Scientist: How does a binder grip a surface where acidic side chains lie among aromatic rings and exposed backbone? That is the problem at this site on the bacterial antirestriction protein ArdA.

The target sequence is: MLNIFVNTWGNYNENGADGGAWITLPKDADELQELLEQIAENMGDTDPEFAIHDYEWTCEWEGFEISEYANIEELNEFCQRLSELNDYESKVYAAAVEYYGRENVEIDEIDEFNLYTDITDNYDLGYYWAVESGCYNTDELGTLGRYIDYEGFGRDIALEADGGFTTYGFIERC

The starting minibinder, 82 residues long, is: MSLEELLSIIISDDPDESFDEFEAYAQEFMRVLNKRASRGEISREEARRILEEAAEQVAERVKDGERKNFFKKLVKRLRKVL

Co-folded model of the target and the binder:
Amino acid sequence: MLNIFVNTWGNYNENGADGGAWITLPKDADELQELLEQIAENMGDTDPEFAIHDYEWTCEWEGFEISEYANIEELNEFCQRLSELNDYESKVYAAAVEYYGRENVEIDEIDEFNLYTDITDNYDLGYYWAVESGCYNTDELGTLGRYIDYEGFGRDIALEADGGFTTYGFIERC
Amino acid sequence: MSLEELLSIIISDDPDESFDEFEAYAQEFMRVLNKRASRGEISREEARRILEEAAEQVAERVKDGERKNFFKKLVKRLRKVL
């Protein structure tokens, strides 16, 4: 999922990038701890402070920036949580991050959102609620049903929502 | 299908049921409930009571967060209509 290039600040300050190592996340927490301890031991650093000096995402999350000061164990837990998302949940998280911003969305809060996949404009949103949702008796309007302003209805619904359109569909906070 | 049959399927939380199938049953529940109220087959007060009871059972028995959220949004919308 995520490859990180890890060094200790002590070793980096003396030797630069030489001696750093690539780690693949997610990894078992005990294995990660053992690996980090081995990296520090190989560098002779008895009280290591780790740094992430390069990284590569091998999945759809490639837009996520990783701080060189990031806590590696917390990053590992985040990667583990990402790997557990199903296809729909992944779209919900991606849409929420796109619309609300990464800093305003916790991965454990994705069940607070709803995503209407493939609803990407006011007309489609209005049509969904008026015709498909079951919440309106639009099919009982007879001839008048042919004159429904779906775009206007969808616009009003979108304005009322805490949310908006994304490349994944319409996202809203519950 | 009856409201009771639809709700039974909705709260079954069947792992073999797709999200699309759940959506369809939830939407049909709302459609049947709203039509009965609008046609006078049940009062608006009775329709509201049935809607809120369904919301409680989904919140209690459905474990899947996506299904709960979807159902909550339908409930919120139909509550405004009734």
């Amino acid at each position: 999922m995520l490859n990180i290039f890890v060094n200790t600040w002590g070793n980096y300050n003396e030797n630069g990038a030489d001696g750093g190592a690539w780690i693949t996340l997610p990894k078992d927490a005990d294995e990660l701890q053992e690996l980090l301890e081995q990296i520090a031991e190989n560098m002779g650093d008895t009280d290591p402070e780790f740094a992430i000096h390069d990284y590569e995402w091998t999945c759809e999350w490639e837009g996520f920036e990783i701080s060189e000061y990031a806590n590696i164990e917390e990053l590992n837990e985040f990667c583990q949580r990402l790997s557990e998302l199903n296809d729909y949940e992944s779209k919900v998280y991606a849409a929420a991050v796109e619309y609300y911003g990464r800093e305003n969305v916790e991965i454990d809060e994705i069940d607070e959102f709803n995503l209407y996949t493939d609803i990407t404009d006011n007309y489609d949103l209005g049509y969904y609620w008026a015709v498909e949702s079951g919440c309106y008796n639009t099919d009982e309007l007879g001839t008048l049903g042919r004159y429904i302003d779906y775009e206007g209805f969808g616009r009003d619904i979108a304005l009322e929502a805490d949310g908006g359109f994304t490349t994944y569909g319409f996202i809203e906070r519950c | 299908m009856s409201l009771e049959e639809l709700l039974s399927i909705i709260i079954s939380d069947d792992p073999d049921e797709s999200f699309d199938e759940f959506e369809a049953y939830a939407q049909e529940f709302m459609r049947v409930l709203n039509k009965r109220a609008s046609r006078g087959e049940i009062s608006r007060e009775e329709a509201r009571r049935i809607l809120e009871e369904a919301a409680e059972q989904v919140a209690e028995r459905v474990k899947d967060g996506e299904r709960k959220n979807f159902f909550k949004k339908l409930v919120k919308r139909l509550r405004k209509v009734l």

Colleague: Every structure and binding effect here is computed, and none is measured. Each step mutates the binder's parent sequence, meaning the best design so far.

Scientist: In binder helix 2, Arg31 rests against target Gly134 and hydrogen-bonds to the backbone there and at Glu132. What would you expect R31A to do to binding?

Colleague: Probably weaken it, so Arg31 stays. Alanine keeps only the backbone-to-backbone bond with Gly134, suggesting that the lost side-chain contacts matter.

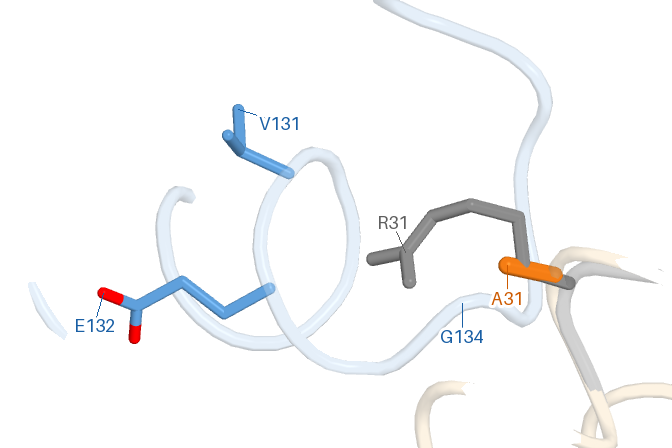
R31A near target Glu132 and Gly134, with the old side chain gray, the new one orange and target residues blue. Here and below, any dashes link polar atoms that lie close in one sampled model; some don't hold up in repeat predictions, and the text doesn't count them.

Scientist: Glu66, in helix 4, lies against target Tyr88 and near Glu89. True or false: E66Q weakens binding.

Colleague: False; predicted binding strengthens, and E66Q enters the parent sequence. Gln66 keeps Tyr88, adds target Asp111 and hydrogen-bonds to the Ile110 backbone. Binder Phe19 also reaches Tyr88, though some helix 4 contacts go. The neutral amide probably relieves repulsion while supplying a hydrogen-bond donor.

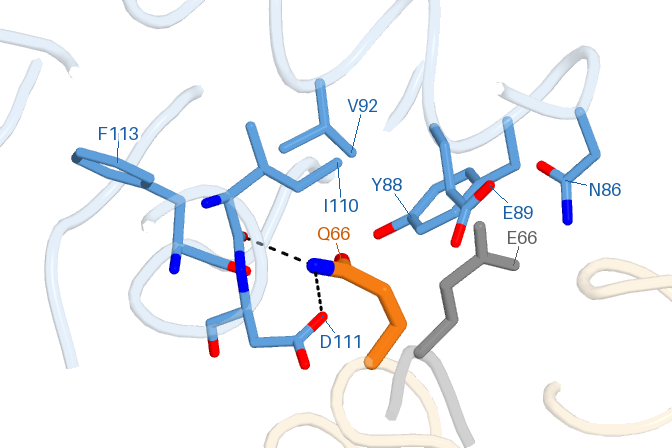
E66Q near target Tyr88, Glu89, Ile110 and Asp111.

Scientist: Lys35, in helix 2, forms salt bridges with target Asp139 and Glu140. Tag K35Q: better, worse or tie?

Colleague: A predicted tie, and ties leave the parent sequence unchanged. Gln35 only grazes that loop, so the bridges seem dispensable, perhaps because water competes for the charges.

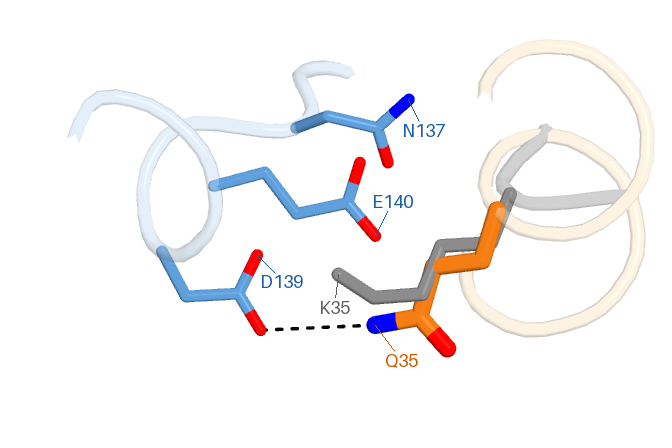
K35Q near target Asn137, Asp139 and Glu140.

Scientist: A turn along, Arg39 also pairs with target Glu140. Say whether R39H raises binding.

Colleague: It doesn't; predicted binding is flat. Histidine sits against Glu140 and hydrogen-bonds to it, plausibly compensating for the salt bridge.

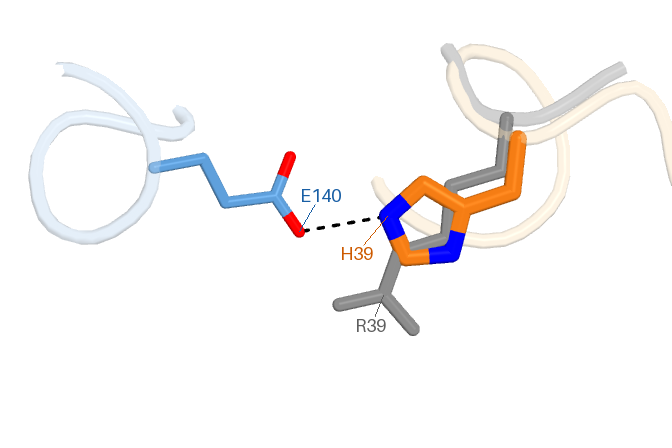
R39H beside target Glu140.

Scientist: Glu23, in helix 2, just brushes target Tyr128. Assume E23Q is introduced. Is binding predicted to drop?

Colleague: No, it's predicted to stay level. Gln23 finds no lasting partner, so this position looks peripheral.

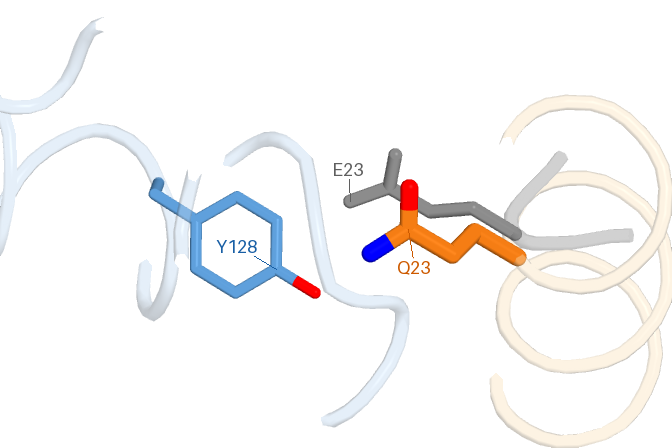
E23Q near target Tyr128.

Scientist: Gln27, in helix 2, hydrogen-bonds to target Tyr128 and touches Ser133. Binder Lys35 holds the acidic loop, and Gln66 meets target Tyr88, Ile110 and Asp111. Rate Q27E, K35R and Q66E together: helps, hurts or neutral?

Colleague: Hurts badly, by prediction. No reliable binding arrangement emerges, so new contacts are unknown. Restoring the acid at 66 is a suspect, but the mutations aren't separated.

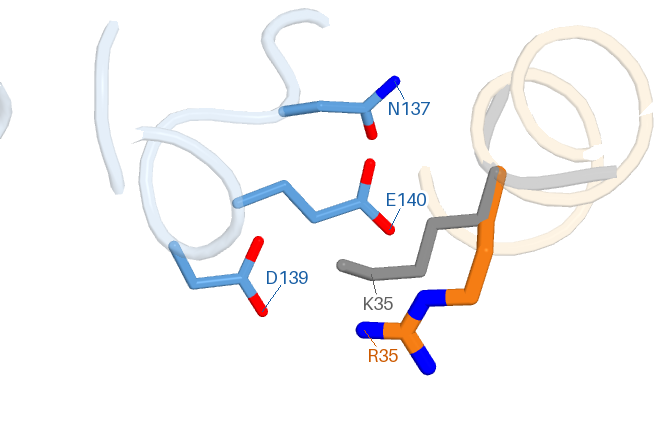
K35R near target Asp139 and Glu140, with the variant laid onto the earlier pose.

Scientist: Leu78, in helix 4, touches target Cys135. What should L78Y do to binding?

Colleague: Probably nothing. Tyrosine still touches Cys135, while binder Met30 loses that contact and salt bridges form with target Glu160. Gains and losses may cancel.

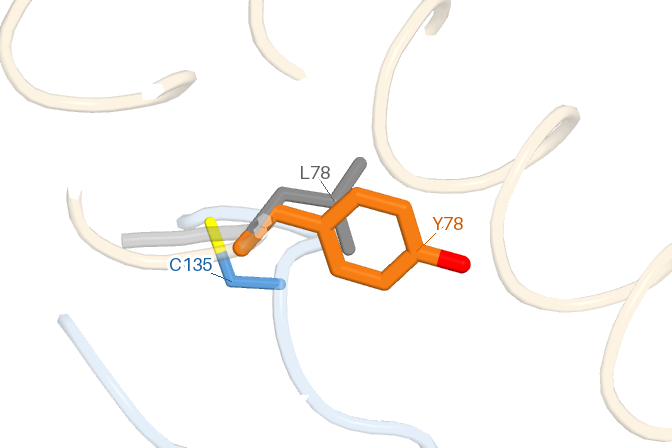
L78Y beside target Cys135.

Scientist: True or false: L78I, at that same Cys135 contact, weakens binding.

Colleague: False; modelled binding hardly shifts. Isoleucine keeps the contact too, so this spot appears to accept several hydrophobic shapes.

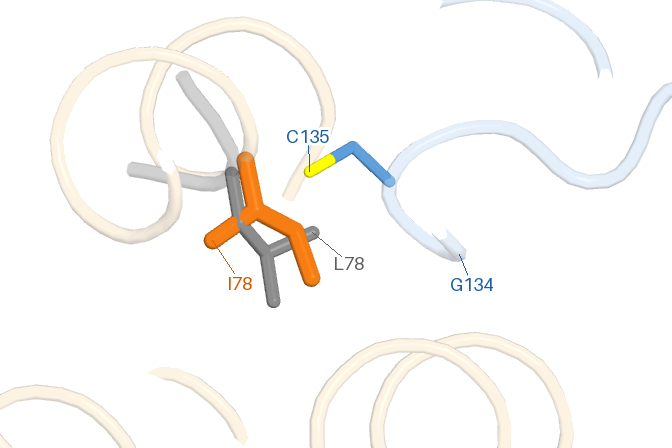
L78I near target Gly134 and Cys135.

Scientist: Return to Arg31, which engages target Glu132 and Gly134. Is R31I better, worse or a tie?

Colleague: A computed tie. Isoleucine loses the hydrogen bonds but still presses against Gly134, which alanine doesn't. Glycine leaves its backbone accessible, and covering it seems more important than carrying a charge.

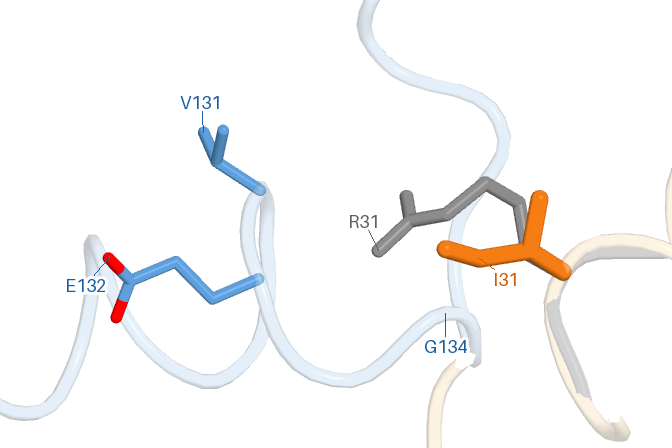
R31I near target Glu132 and Gly134.

Scientist: Glu23 skims target Tyr128, Lys35 bridges to the acidic loop, and Gln66 bonds to target Ile110. Say whether E23M, K35S and Q66I together raise binding.

Colleague: They don't; predicted binding is flat. Met23 has no stable contact, Ser35 hydrogen-bonds to target Glu140, and Ile66 lies against target Tyr88 and Asp111. Uncharged packing at 66 may therefore suffice without the hydrogen bond.

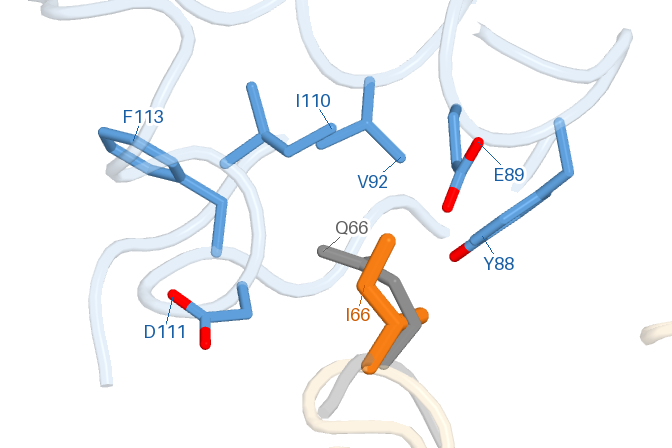
Q66I near target Tyr88, Ile110 and Asp111.

Scientist: Phe19, in helix 2, shares target Tyr88 with Gln66, while Lys35 has its salt bridges. With F19Y, K35A and Q66E, is binding predicted to drop?

Colleague: Yes, it's predicted to drop sharply. Tyr19 loses steady contact, Ala35 scarcely reaches the loop, and Glu66 retains only Tyr88. That fits an acid being unfavorable at 66, although the other mutations may contribute.

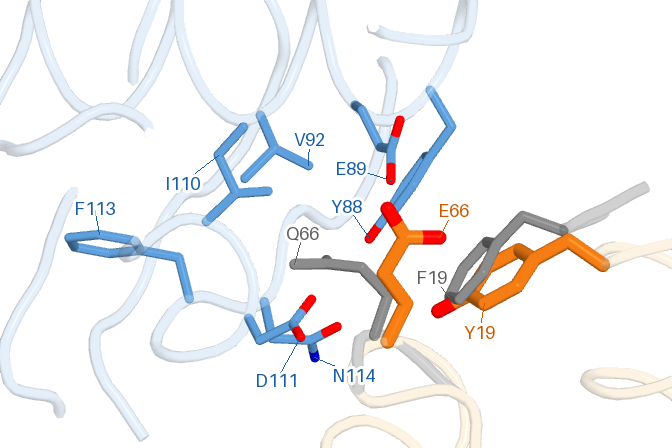
Q66E and F19Y near target Tyr88, Glu89 and Asp111.

Scientist: Val81, near the end of helix 4, leans on target Tyr136. Rate V81K: helps, hurts or neutral?

Colleague: Neutral in the prediction. Lysine keeps that contact, probably through the hydrocarbon part of its side chain.

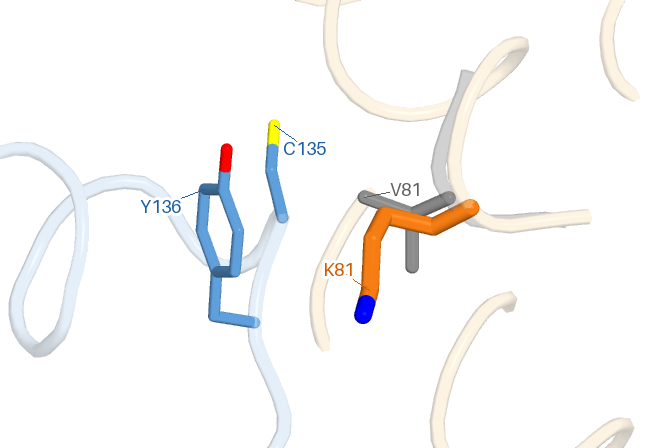
V81K near target Cys135 and Tyr136.

Scientist: Met30, in helix 2, covers target Gly134 and Cys135. Binder Arg39 pairs with target Glu140, and Gln66 sits by target Tyr88. What do you expect from M30Y, R39Y and Q66R?

Colleague: Much weaker predicted binding. The binder has no dependable placement, so contacts can't explain it. A rigid ring at 30 or a long arginine at 66 might fit poorly, but neither is tested alone.

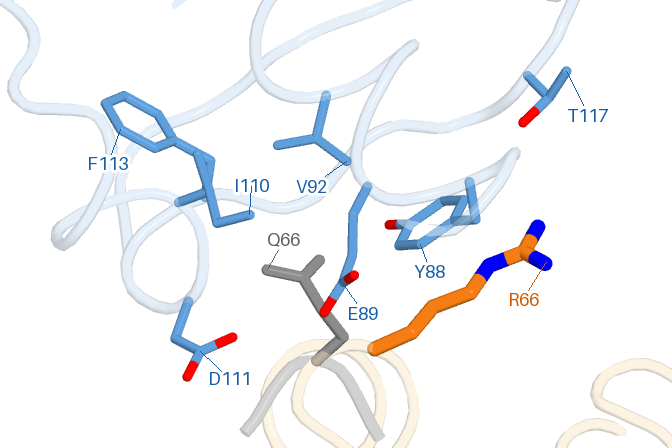
Q66R near target Tyr88, Glu89 and Asp111.

Scientist: In helix 2, Gln27 hydrogen-bonds to target Tyr128, and Ser38 to target Asn137 and Glu140. Arg77, in helix 4, lies across target Trp129, Cys135 and Tyr136. True or false: combining Q27E, S38H and R77I weakens binding.

Colleague: False; predicted binding barely moves. Glu27 keeps the Tyr128 bond, His38 rests against serine's former partners, and Ile77 covers the same aromatic patch. Position 77 may need packing more than positive charge.

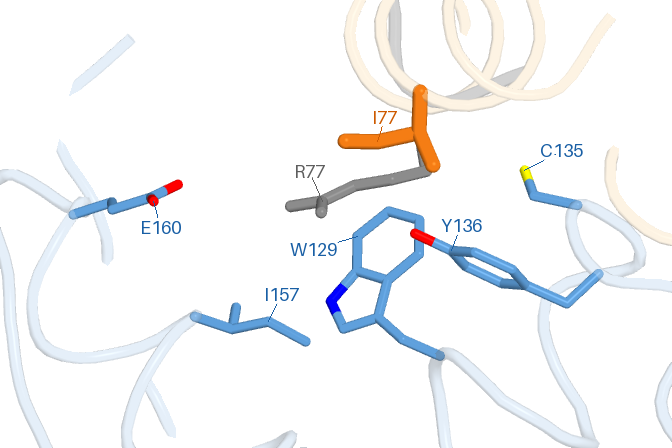
R77I near target Trp129, Cys135 and Tyr136.

Scientist: In helix 4, Gly65 hardly reaches target Asp111, Lys73 forms a salt bridge with target Glu172, and Arg77 covers the aromatic patch. Tag G65S, K73M and R77E together: better, worse or tie?

Colleague: Better, by prediction, and all three join the parent sequence. Ser65 hydrogen-bonds to Asp111. Met73 trades the salt bridge for packing against target Asn114, Glu172 and Cys174. Glu77 keeps the patch and hydrogen-bonds to target Tyr136. Binder Asn69 and Phe70 gain contacts, while Phe19 loses its own. A closer fit probably helps, but no single mutation can take the credit.

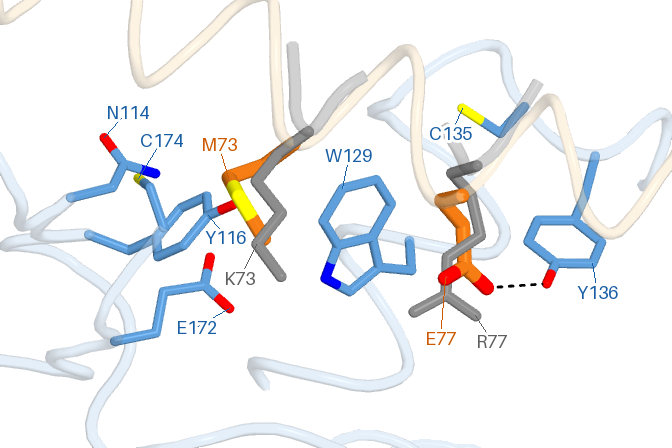
R77E and K73M near target Asn114, Trp129, Tyr136 and Glu172.

Scientist: Glu77 now spans target Trp129, Cys135 and Tyr136. Say whether E77D raises binding.

Colleague: It doesn't; it lowers predicted binding greatly. The binder shifts, and Asp77 keeps Trp129 but bonds to target Tyr116 and Tyr128, close to the like charge of Glu172. Binder Gln27 and Met30 lose contacts. Aspartate has the same charge but is one methylene shorter, so reach is the likely problem.

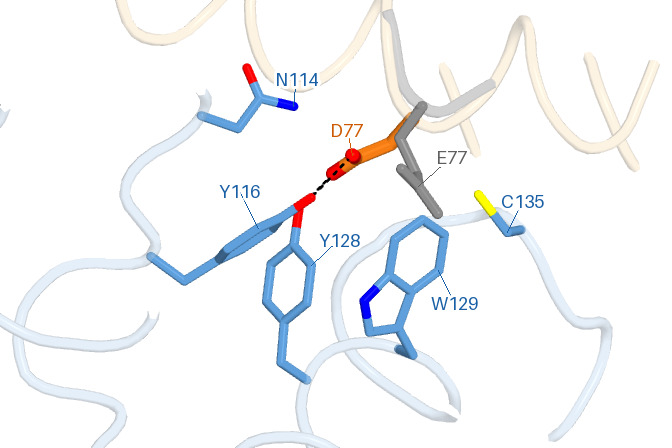
E77D near target Tyr116, Tyr128 and Trp129, with the old binder laid onto the new pose.

Scientist: Gln27 bonds to target Tyr128, Ser65 bonds to target Asp111, and Gln66 touches target Tyr88. Assume Q27E, S65K and Q66R are introduced. Is binding predicted to drop?

Colleague: Yes, a steep drop is predicted, with no trustworthy pose to explain it. Q27E is tolerated in an earlier combination, so suspicion leans toward the long cations at 65 and 66.

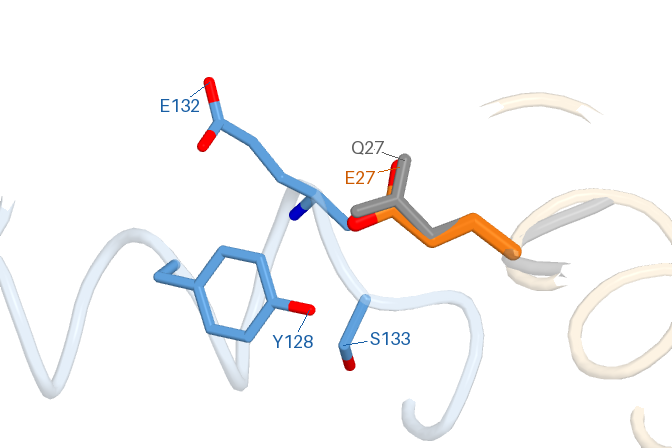
Q27E near target Tyr128 and Ser133, with the variant laid onto the earlier pose.

Scientist: Which design comes out best?

Colleague: The one carrying G65S, E66Q, K73M and R77E. It is predicted to bind far better than the start, with a confidently modelled interface.

Its sequence is: MSLEELLSIIISDDPDESFDEFEAYAQEFMRVLNKRASRGEISREEARRILEEAAEQVAERVKDSQRKNFFKMLVKELRKVL

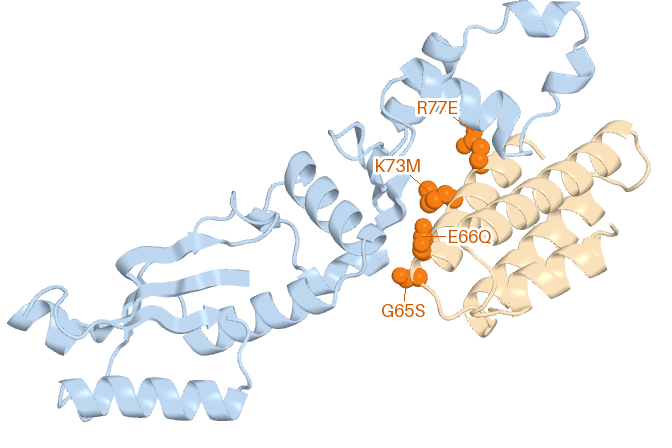
The final complex, with the target pale blue, the binder pale orange and side chains that differ from the start as orange spheres.

Scientist: So what does this target want from a binder?

Colleague: The predictions favor packing and hydrogen bonds over simply matching its acids with positive charges. On helix 2, that means enough bulk at 31, arginine or isoleucine, to cover target Gly134. Binder Gln27, Met30 and Asn34 hold the same stretch, though their individual importance is untested.

On helix 4, they favor an uncharged residue such as glutamine at 66 and enough reach at 77 to span target Trp129 and Tyr136. Small polar Ser65, flexible hydrophobic Met73 and Glu77 do well together, while Asn69 bonds to the target backbone. Binder positions 23, 35, 39, 78 and 81 tolerate the single mutations tried.

The predictions argue against alanine at 31, glutamate at 66 and aspartate at 77. Arginine at 66 also looks risky, though that evidence comes only from combinations.